Mutational analysis of a minibinder against a MarR family regulator

The target is a DNA-binding MarR family transcriptional regulator from Paenibacillus.

Target sequence: MTQTVPQHQVNDALFSFLQSIYLFEQREVERFHVDWNEVYLLQLLIRYPGMRISEISNRMRVKDFVTSRMVTKLEKAGLANRITSKTDKRVVEVFITSEGRAKIQSIEDFNYSTVSSSLHHYTPEQIHMLLHTIGQLDTLLNLKPEGEDQHDHNHTKS

Starting binder sequence: SFFGPHLPKLFLIAMMVILLGYLIKINEAAEEGDEEKYEKYKKLYEEMSKLAEDFLENYERRMQ

The predicted pose of the binder on its target:
């Protein structure tokens, strides 16, 4: 007996997945005390130490006041520092701290352990399909921060 | 890559993409009247749905 899946059933499944993503984010905030935007900011500082607020804002595609607020929160948590340039007092550069690097590492370690523990119940075919799909997402969504790759010519970045 | 801190979310998103693909195949099979294809993708959908549920349960347990 074959029947098409009603649109409302598809929409309900999509909403359920969005709820799961939201709950993941809330749980990470509770455990690690940083949200995904702040994690991304710290990751950018690992790759590009000493960026000015405007450079961070440009890479994150947010307004300067949003970036400044996030940096202030990270400073209060000891994860990043603002350092005034000695050669130009108007220039402020942002750096990740050793505590910030350790925070990123602990999140990575926890996430890897969680995924690894789940894979014990998967068939090789399921693991292969999941890793392949993630690789396709990485390729399609591998939108590098500004200044890493040419994205204006051939491909859309997120 | 920069995706390590986001790895569990990437797994959930990948499972969602796969499940949506199966729903598309189920609907195609229903419109074609292809019972063998319909049952194949229905079973694959149910299996991946169970993996997603188990993944979330494991995640919740580890966050406690």
């Amino acid at each position: 007996m074959t029947q098409t899946v009603p649109q409302h059933q598809v929409n309900d499944a999509l909403f359920s997945f969005l709820q799961s993503i939201y709950l993941f984010e809330q749980r990470e905030v509770e455990r690690f005390h940083v949200d995904w935007n702040e994690v991304y900011l710290l990751q950018l500082l690992i790759r590009y130490p000493g960026m000015r607020i405007s450079e961070i804002s440009n890479r994150m595609r947010v307004k300067d006041f949003v970036t400044s607020r996030m940096v202030t929160k990270l400073e209060k948590a000891g994860l990043a520092n603002r350092i005034t340039s000695k050669t130009d007092k108007r220039v402020v550069e942002v750096f990740i701290t050793s505590e910030g690097r350790a925070k990123i590492q602990s999140i990575e370690d926890f996430n890897y352990s969680t995924v690894s523990s789940s894979l014990h119940h998967y068939t090789p075919e399921q693991i292969h399909m999941l890793l392949h799909t993630i690789g396709q997402l990485d390729t399609l969504l591998n939108l590098k921060p500004e200044g890493e790759d040419q994205h204006d010519h051939n491909h859309t970045k997120s | 890559s920069f995706f390590g801190p986001h790895l569990p979310k990437l797994f959930l998103i990948a499972m969602m993409v796969i499940l949506l693909g199966y729903l598309i195949k189920i609907n195609e099979a229903a419109e074609e009247g292809d019972e063998e294809k319909y049952e194949k993708y229905k079973k694959l959908y149910e299996e991946m749905s169970k993996l997603a549920e188990d993944f979330l349960e494991n995640y919740e347990r580890r966050m406690q």

All structures and binding effects described here are computed predictions, and none has been measured.

1. The first candidate carries A30Q/R62T. In the starting binder, which is the first parent, Ala30 lies against target Thr2, Gln3 and Thr4, while Arg62 touches target Phe110 and hydrogen-bonds to Ser113 and Thr114. Predicted affinity decreases, and the parent is kept. The candidate cannot be placed reliably on the target, so loss of the arginine's hydrogen bonds is only a possible cause.

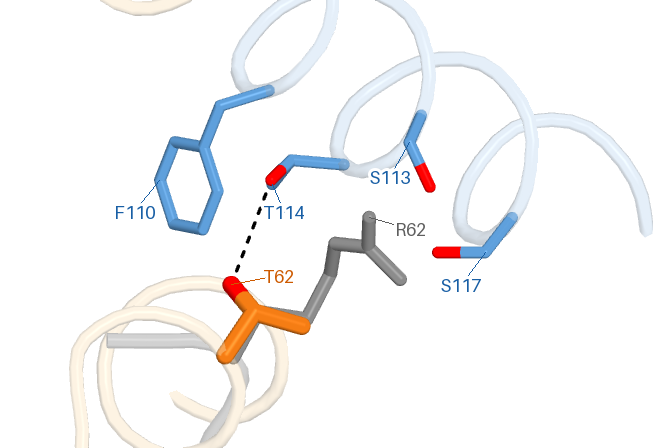
R62T beside target Phe110, Ser113, Thr114 and Ser117, with the old side chain gray, the new one orange and target residues blue. Throughout, dashed lines are the polar contacts of just the one model drawn; the discussion ignores those that don't recur across predictions.

2. H6Y/M15Q alters binder His6, which touches target Trp36 and hydrogen-bonds to Gln43, and binder Met15, which rests against target Tyr122 and Leu130. The predicted effect is positive, and both mutations are carried forward. Tyr6 keeps the histidine's contacts and adds packing against Gln43, while Gln15 retains its neighbours and gains a hydrogen bond to Tyr122. Either addition could be responsible.

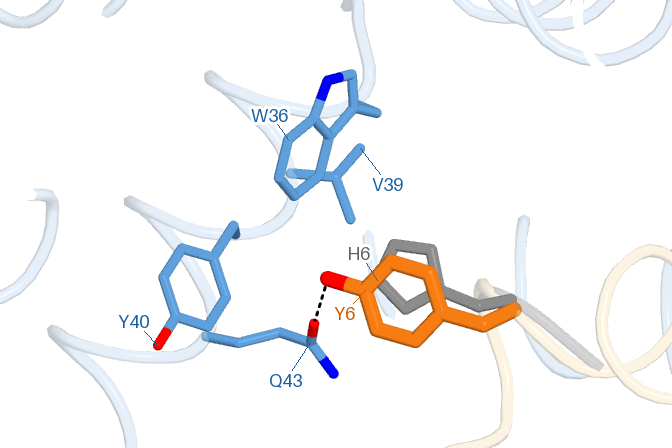
H6Y with target Trp36, Val39, Tyr40 and Gln43.

3. P8A/K9M replaces binder Pro8, next to target Phe24 and Asn111, and binder Lys9, which touches target Ile21 and Phe24 and forms salt bridges with Glu25 and Glu28. Predicted affinity increases, making this the parent. The Ala8 backbone hydrogen-bonds to Asn111, and Met9 reaches target Trp36. Freeing a backbone amide, which proline lacks, may help, as may a nonpolar side chain among aromatic rings.

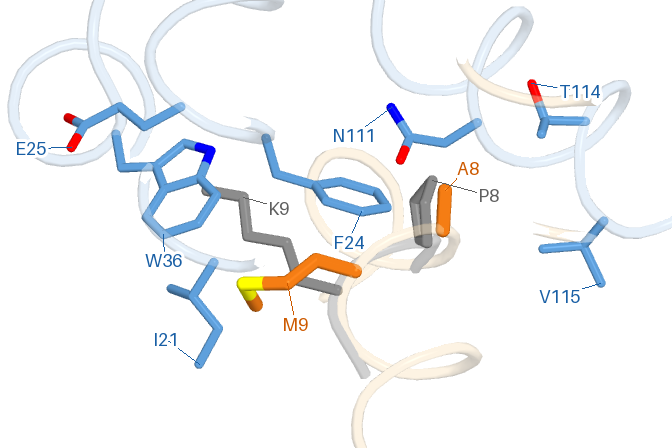
P8A/K9M with target Ile21, Phe24, Trp36 and Asn111.

4. In L7A/L56F/R62Y, the original Leu7 contacts target Tyr112 and Val115, Leu56 meets target Phe24, and Arg62 hydrogen-bonds to target Ser113 and Thr114. The predicted effect is negative, so the parent stays. Phe56 broadens its contact, but Ala7 only grazes the target and Tyr62 loses the side-chain hydrogen bonds. These losses plausibly outweigh the gain.

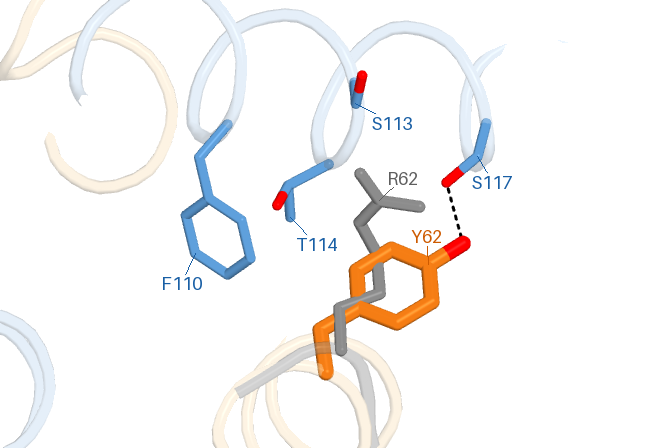
R62Y with target Phe110, Ser113, Thr114 and Ser117.

5. M9K/Q15K substitutes lysines for binder Met9, among target Ile21, Phe24 and Trp36, and binder Gln15, bonded to target Tyr122. Predicted affinity decreases, and neither is retained. Lys9 forms a salt bridge with target Glu28 but leaves Ile21, while Lys15 keeps the Tyr122 bond. Charges may be costly in these largely nonpolar surroundings.

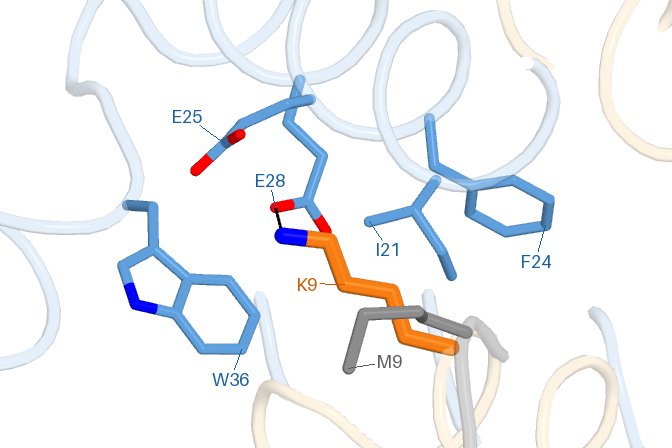
M9K with target Ile21, Phe24, Glu28 and Trp36.

6. A14R/F55M changes binder Ala14, facing target Thr133 and Ile134, and binder Phe55, covering target Thr114, Val115 and Ser118. Predicted affinity decreases sharply, and the pair is discarded. No dependable bound structure emerges, so contacts cannot show whether the added charge or the missing ring matters more.

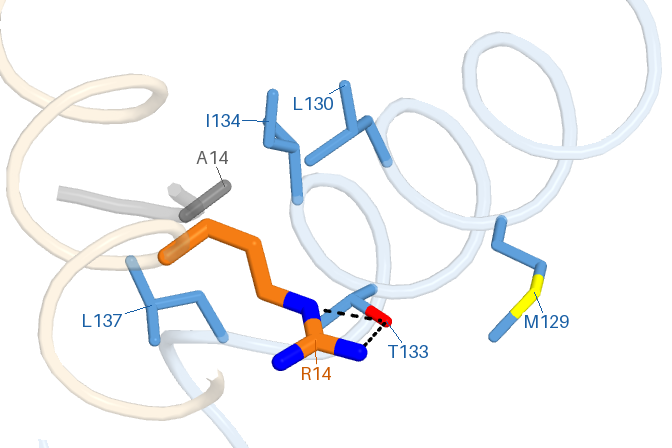
A14R with target Leu130, Thr133, Ile134 and Leu137.

7. A14Y/M16K/E35Y involves the same Ala14, together with binder Met16, against target Phe17, and Glu35, which brushes the target's N-terminus. Predicted affinity is essentially unchanged, and the parent remains. Tyr14 meets target Ile134 and Leu137, Lys16 hydrogen-bonds to target Ser16 and Ser20, and Tyr35 finds no lasting partner. Contacts lost by binder Phe3 and Pro5 may offset the gains.

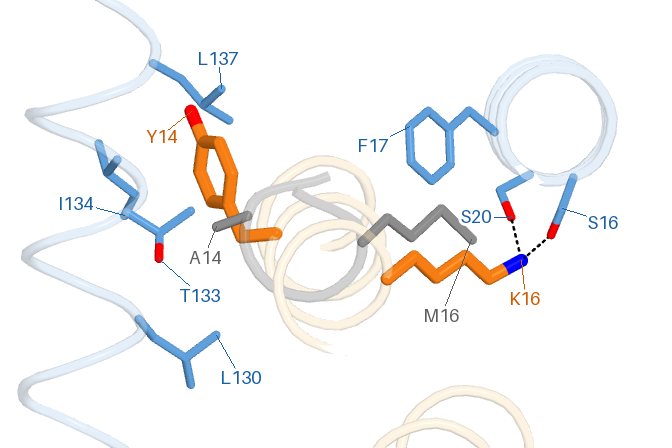
A14Y/M16K with target Ser16, Phe17, Ser20, Ile134 and Leu137.

8. M9W/Y38F exchanges binder Met9, in contact with target Ile21, Phe24 and Trp36, and binder Tyr38, beside target Thr2. The predicted effect is negative, and both mutations are dropped. Phe38 still touches Thr2, but Trp9 loses Ile21, and binder Ala8 loses its bond to target Asn111. A rigid indole may fit here less well than flexible methionine.

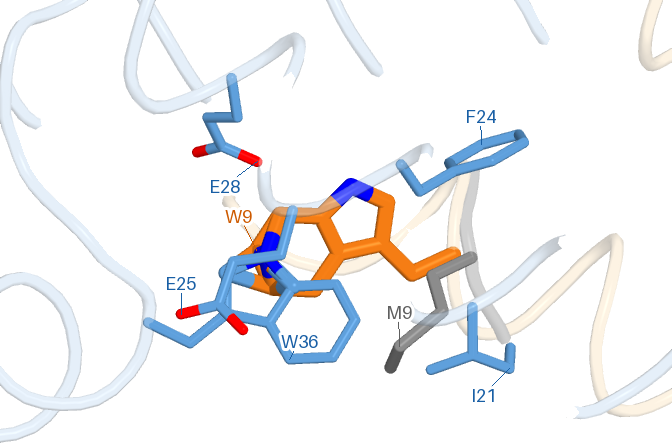
M9W with target Ile21, Phe24 and Trp36.

9. F11M/R62F affects binder Phe11, nestled among target Val115, Leu119, Tyr122 and Leu130, and binder Arg62, bonded to target Ser113 and Thr114. Predicted affinity decreases, leaving the parent in place. Met11 touches only target Val115 and Ile134, and Phe62 preserves packing but lacks the side-chain hydrogen bonds. Either the poorer hydrophobic fit or the missing bonds could explain this.

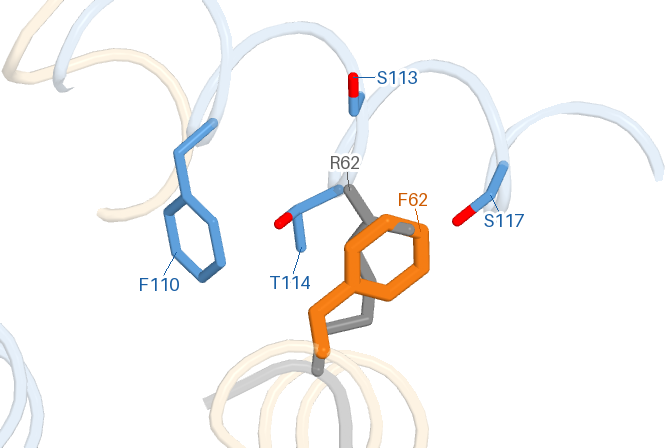
R62F with target Phe110, Ser113, Thr114 and Ser117.

10. L7E/L10F/Y59Q replaces binder Leu7, on target Tyr112 and Val115, binder Leu10, on target Leu137, and binder Tyr59, among target Phe24, Arg27, Phe110 and Thr114. The predicted effect is about neutral, and the parent is kept. Glu7 retains only Tyr112, Phe10 makes little contact, and Gln59 gives up Phe110 but hydrogen-bonds to Arg27. That bond and new contacts elsewhere may compensate for the lost packing.

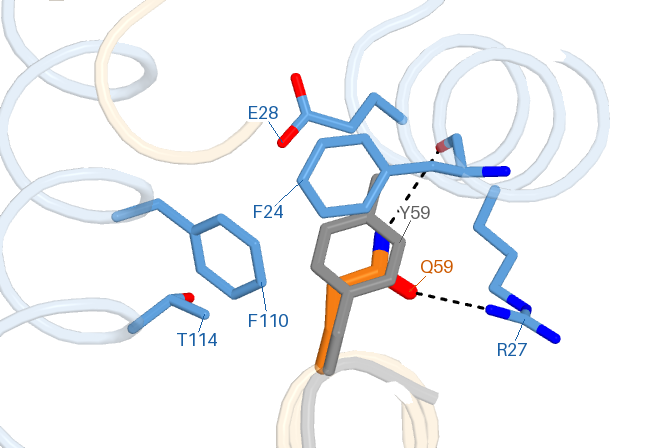
Y59Q with target Phe24, Arg27, Phe110 and Thr114.

11. M16G/D54Q/Y59F alters binder Met16, against target Phe17, binder Asp54, which has no stable partner, and binder Tyr59, which hydrogen-bonds to the backbone of target Phe24. Predicted affinity increases, and the candidate becomes the parent. Gly16 scarcely reaches Phe17, Gln54 meets target His121, and Phe59 loses the hydrogen bond while adding target Glu28 to its neighbours. The new packing may account for the gain, and neither the methionine side chain nor the hydroxyl appears essential.

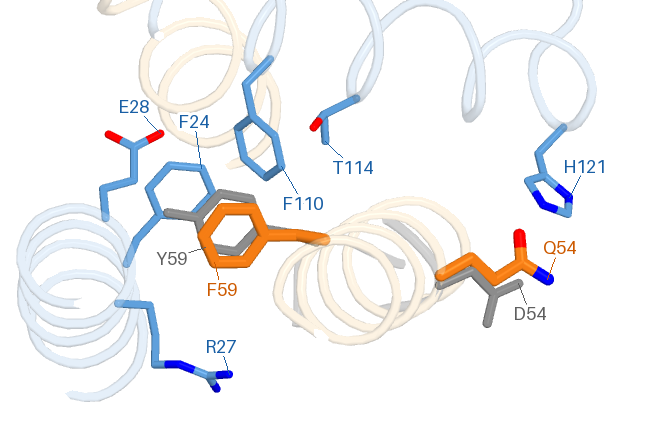
D54Q/Y59F with target Phe24, Arg27, Glu28, Phe110 and His121.

12. F2N/A8F changes binder Phe2, lying on target Tyr40 and Gln43, and binder Ala8, set among target Phe24, Asn111 and Thr114. The predicted effect is strongly negative, and the parent stands. Asn2 makes only glancing contact. Phe8 stays engaged, but binder Tyr6 loses target Trp36 and binder Phe11 loses target Tyr122. Bulk at position 8 may displace its neighbours, compounding the loss of the ring at position 2.

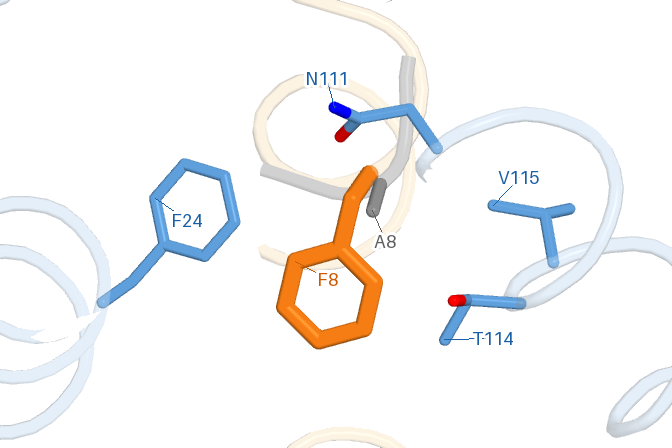
A8F with target Phe24, Asn111, Thr114 and Val115.

13. L7W/F55Y enlarges binder Leu7, which touches target Tyr112 and Val115, and binder Phe55, which covers target Thr114, Val115 and Ser118. Predicted affinity increases, and both mutations join the parent. Trp7 extends its packing to target Asn111, Leu131 and Ile134, whereas Tyr55 keeps the same partners. The indole's wider hydrophobic reach is the likelier cause, although it is not tested alone.

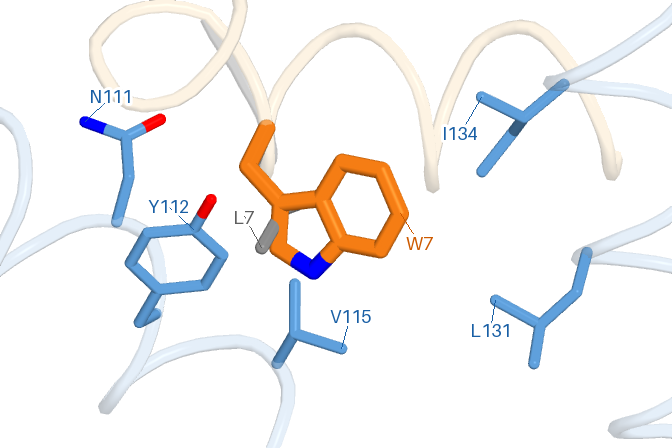
L7W with target Asn111, Tyr112, Val115, Leu131 and Ile134.

14. In P5Y/E31L/Y55L, the outgoing Pro5 sits against target Val39, Gln43, Ile107 and Glu108, Glu31 skims target Thr4, and Tyr55 covers target Thr114, Val115 and Ser118. A large decrease in predicted affinity follows, and the parent is unchanged. Tyr5 keeps only Val39 and Ile107, losing a backbone bond to target Asn111. Leu31 has no persistent contact, and Leu55 holds only Val115. A disturbed loop and the missing ring at position 55 may both contribute.

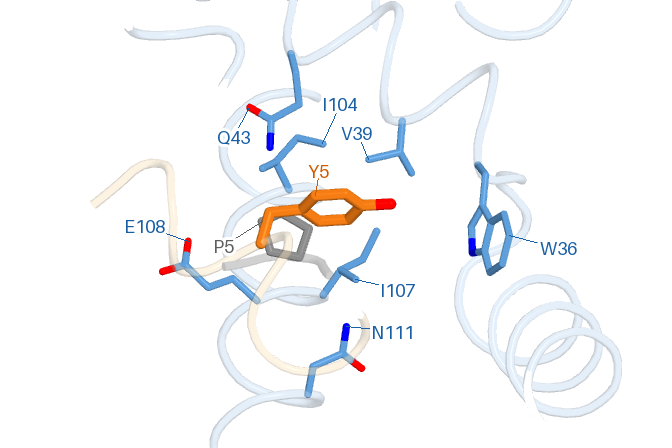
P5Y with target Val39, Gln43, Ile107, Glu108 and Asn111.

15. P5M/N27L/M63W replaces the same Pro5, along with binder Asn27, hydrogen-bonded to the backbone of target Val5, and binder Met63, against target Arg27, Glu28, Arg31 and Phe110. The predicted effect is strongly negative, and none is kept. Met5 preserves the proline's contacts, yet binder Trp7 and Ala8 lose their backbone bonds to target Asn111, suggesting that proline shapes the loop. Leu27 also forfeits the Val5 bond, and Trp63 leaves Glu28 and Phe110.

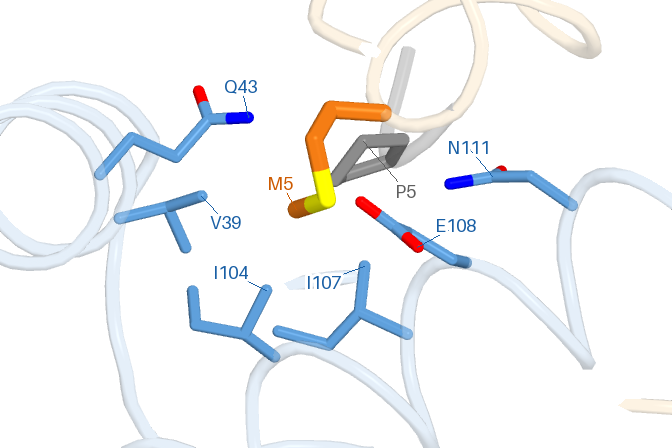
P5M with target Val39, Gln43, Ile104, Ile107 and Asn111.

16. A30N/M63Q puts amides in place of binder Ala30, against target Thr2, Gln3 and Thr4, and binder Met63, against target Arg27, Glu28, Arg31 and Phe110. Predicted affinity decreases, so the parent is retained. Asn30 only brushes the target's N-terminal segment, from which binder Tyr38 also detaches, and Gln63 keeps only Arg27. Reduced packing at either site could be responsible.

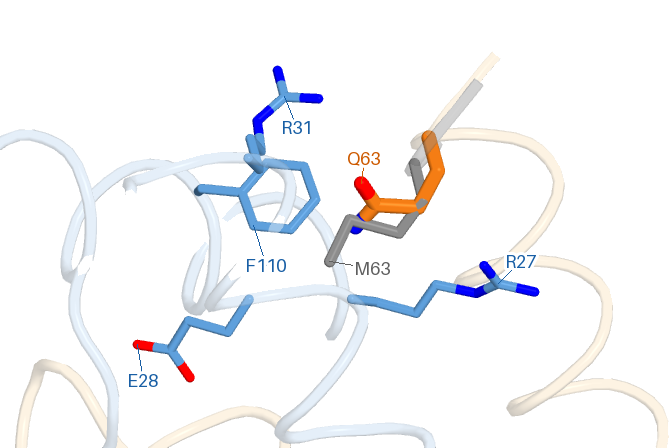
M63Q with target Arg27, Glu28, Arg31 and Phe110.

17. G4Y/W7A/A8M alters binder Gly4, which lightly touches target Glu108, Asn111 and Tyr112, binder Trp7, which stretches from target Asn111 to Ile134, and binder Ala8, beside target Phe24, Asn111 and Thr114. Predicted affinity decreases greatly, and the mutations are rejected. The bound arrangement is too uncertain to interpret, although loss of the indole and crowding at positions 4 and 8 are plausible causes.

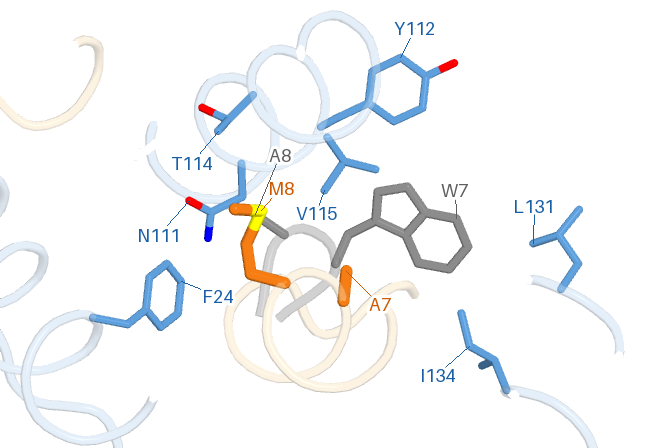
W7A/A8M with target Phe24, Asn111, Tyr112, Val115 and Ile134.

Candidate 13 is the best design overall, combining H6Y/L7W/P8A/K9M/M15Q/M16G/D54Q/F55Y/Y59F. Its predicted affinity is far higher than that of the starting binder, and its interface is modelled with confidence.

Final binder sequence: SFFGPYWAMLFLIAQGVILLGYLIKINEAAEEGDEEKYEKYKKLYEEMSKLAEQYLENFERRMQ

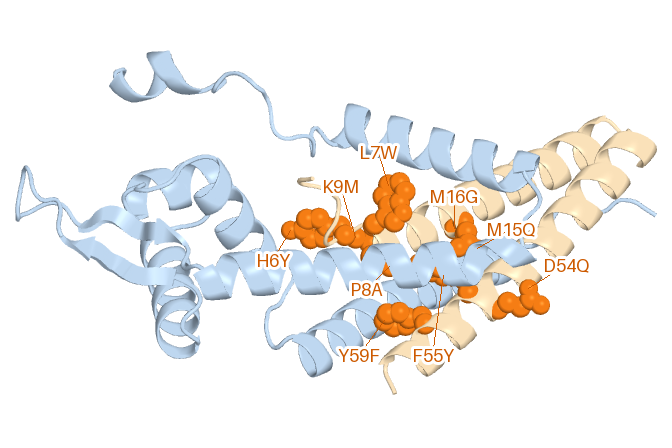
The final complex, with the target pale blue, the binder pale orange and side chains that differ from the start as orange spheres.

The predictions favor a binder whose first helix begins with a hydrophobic face: Trp7 reaching target Tyr112, Leu131 and Ile134, a small Ala8 beside target Asn111, Met9 against target Phe24 and Trp36, and Phe11 among target Val115, Leu119 and Leu130. Further along, a neutral Gln15 hydrogen-bonds to target Tyr122. In the preceding loop, they favor Pro5 and aromatic residues at positions 2 and 6, which together cover the target from Trp36 to Gln43. On the second helix, they favor aromatic rings at 55 and 59 around target Thr114, Arg62 bonded to target Ser113 and Thr114, and Met63 against target Phe110. Binder position 16 appears tolerant of change.

Because mutations always come in groups, each preference is an inference. With that caution, the predictions argue against replacing binder Pro5, Arg62 or Met63, enlarging Ala8 or Ala30, placing lysine or tryptophan at position 9, or removing the ring at position 55.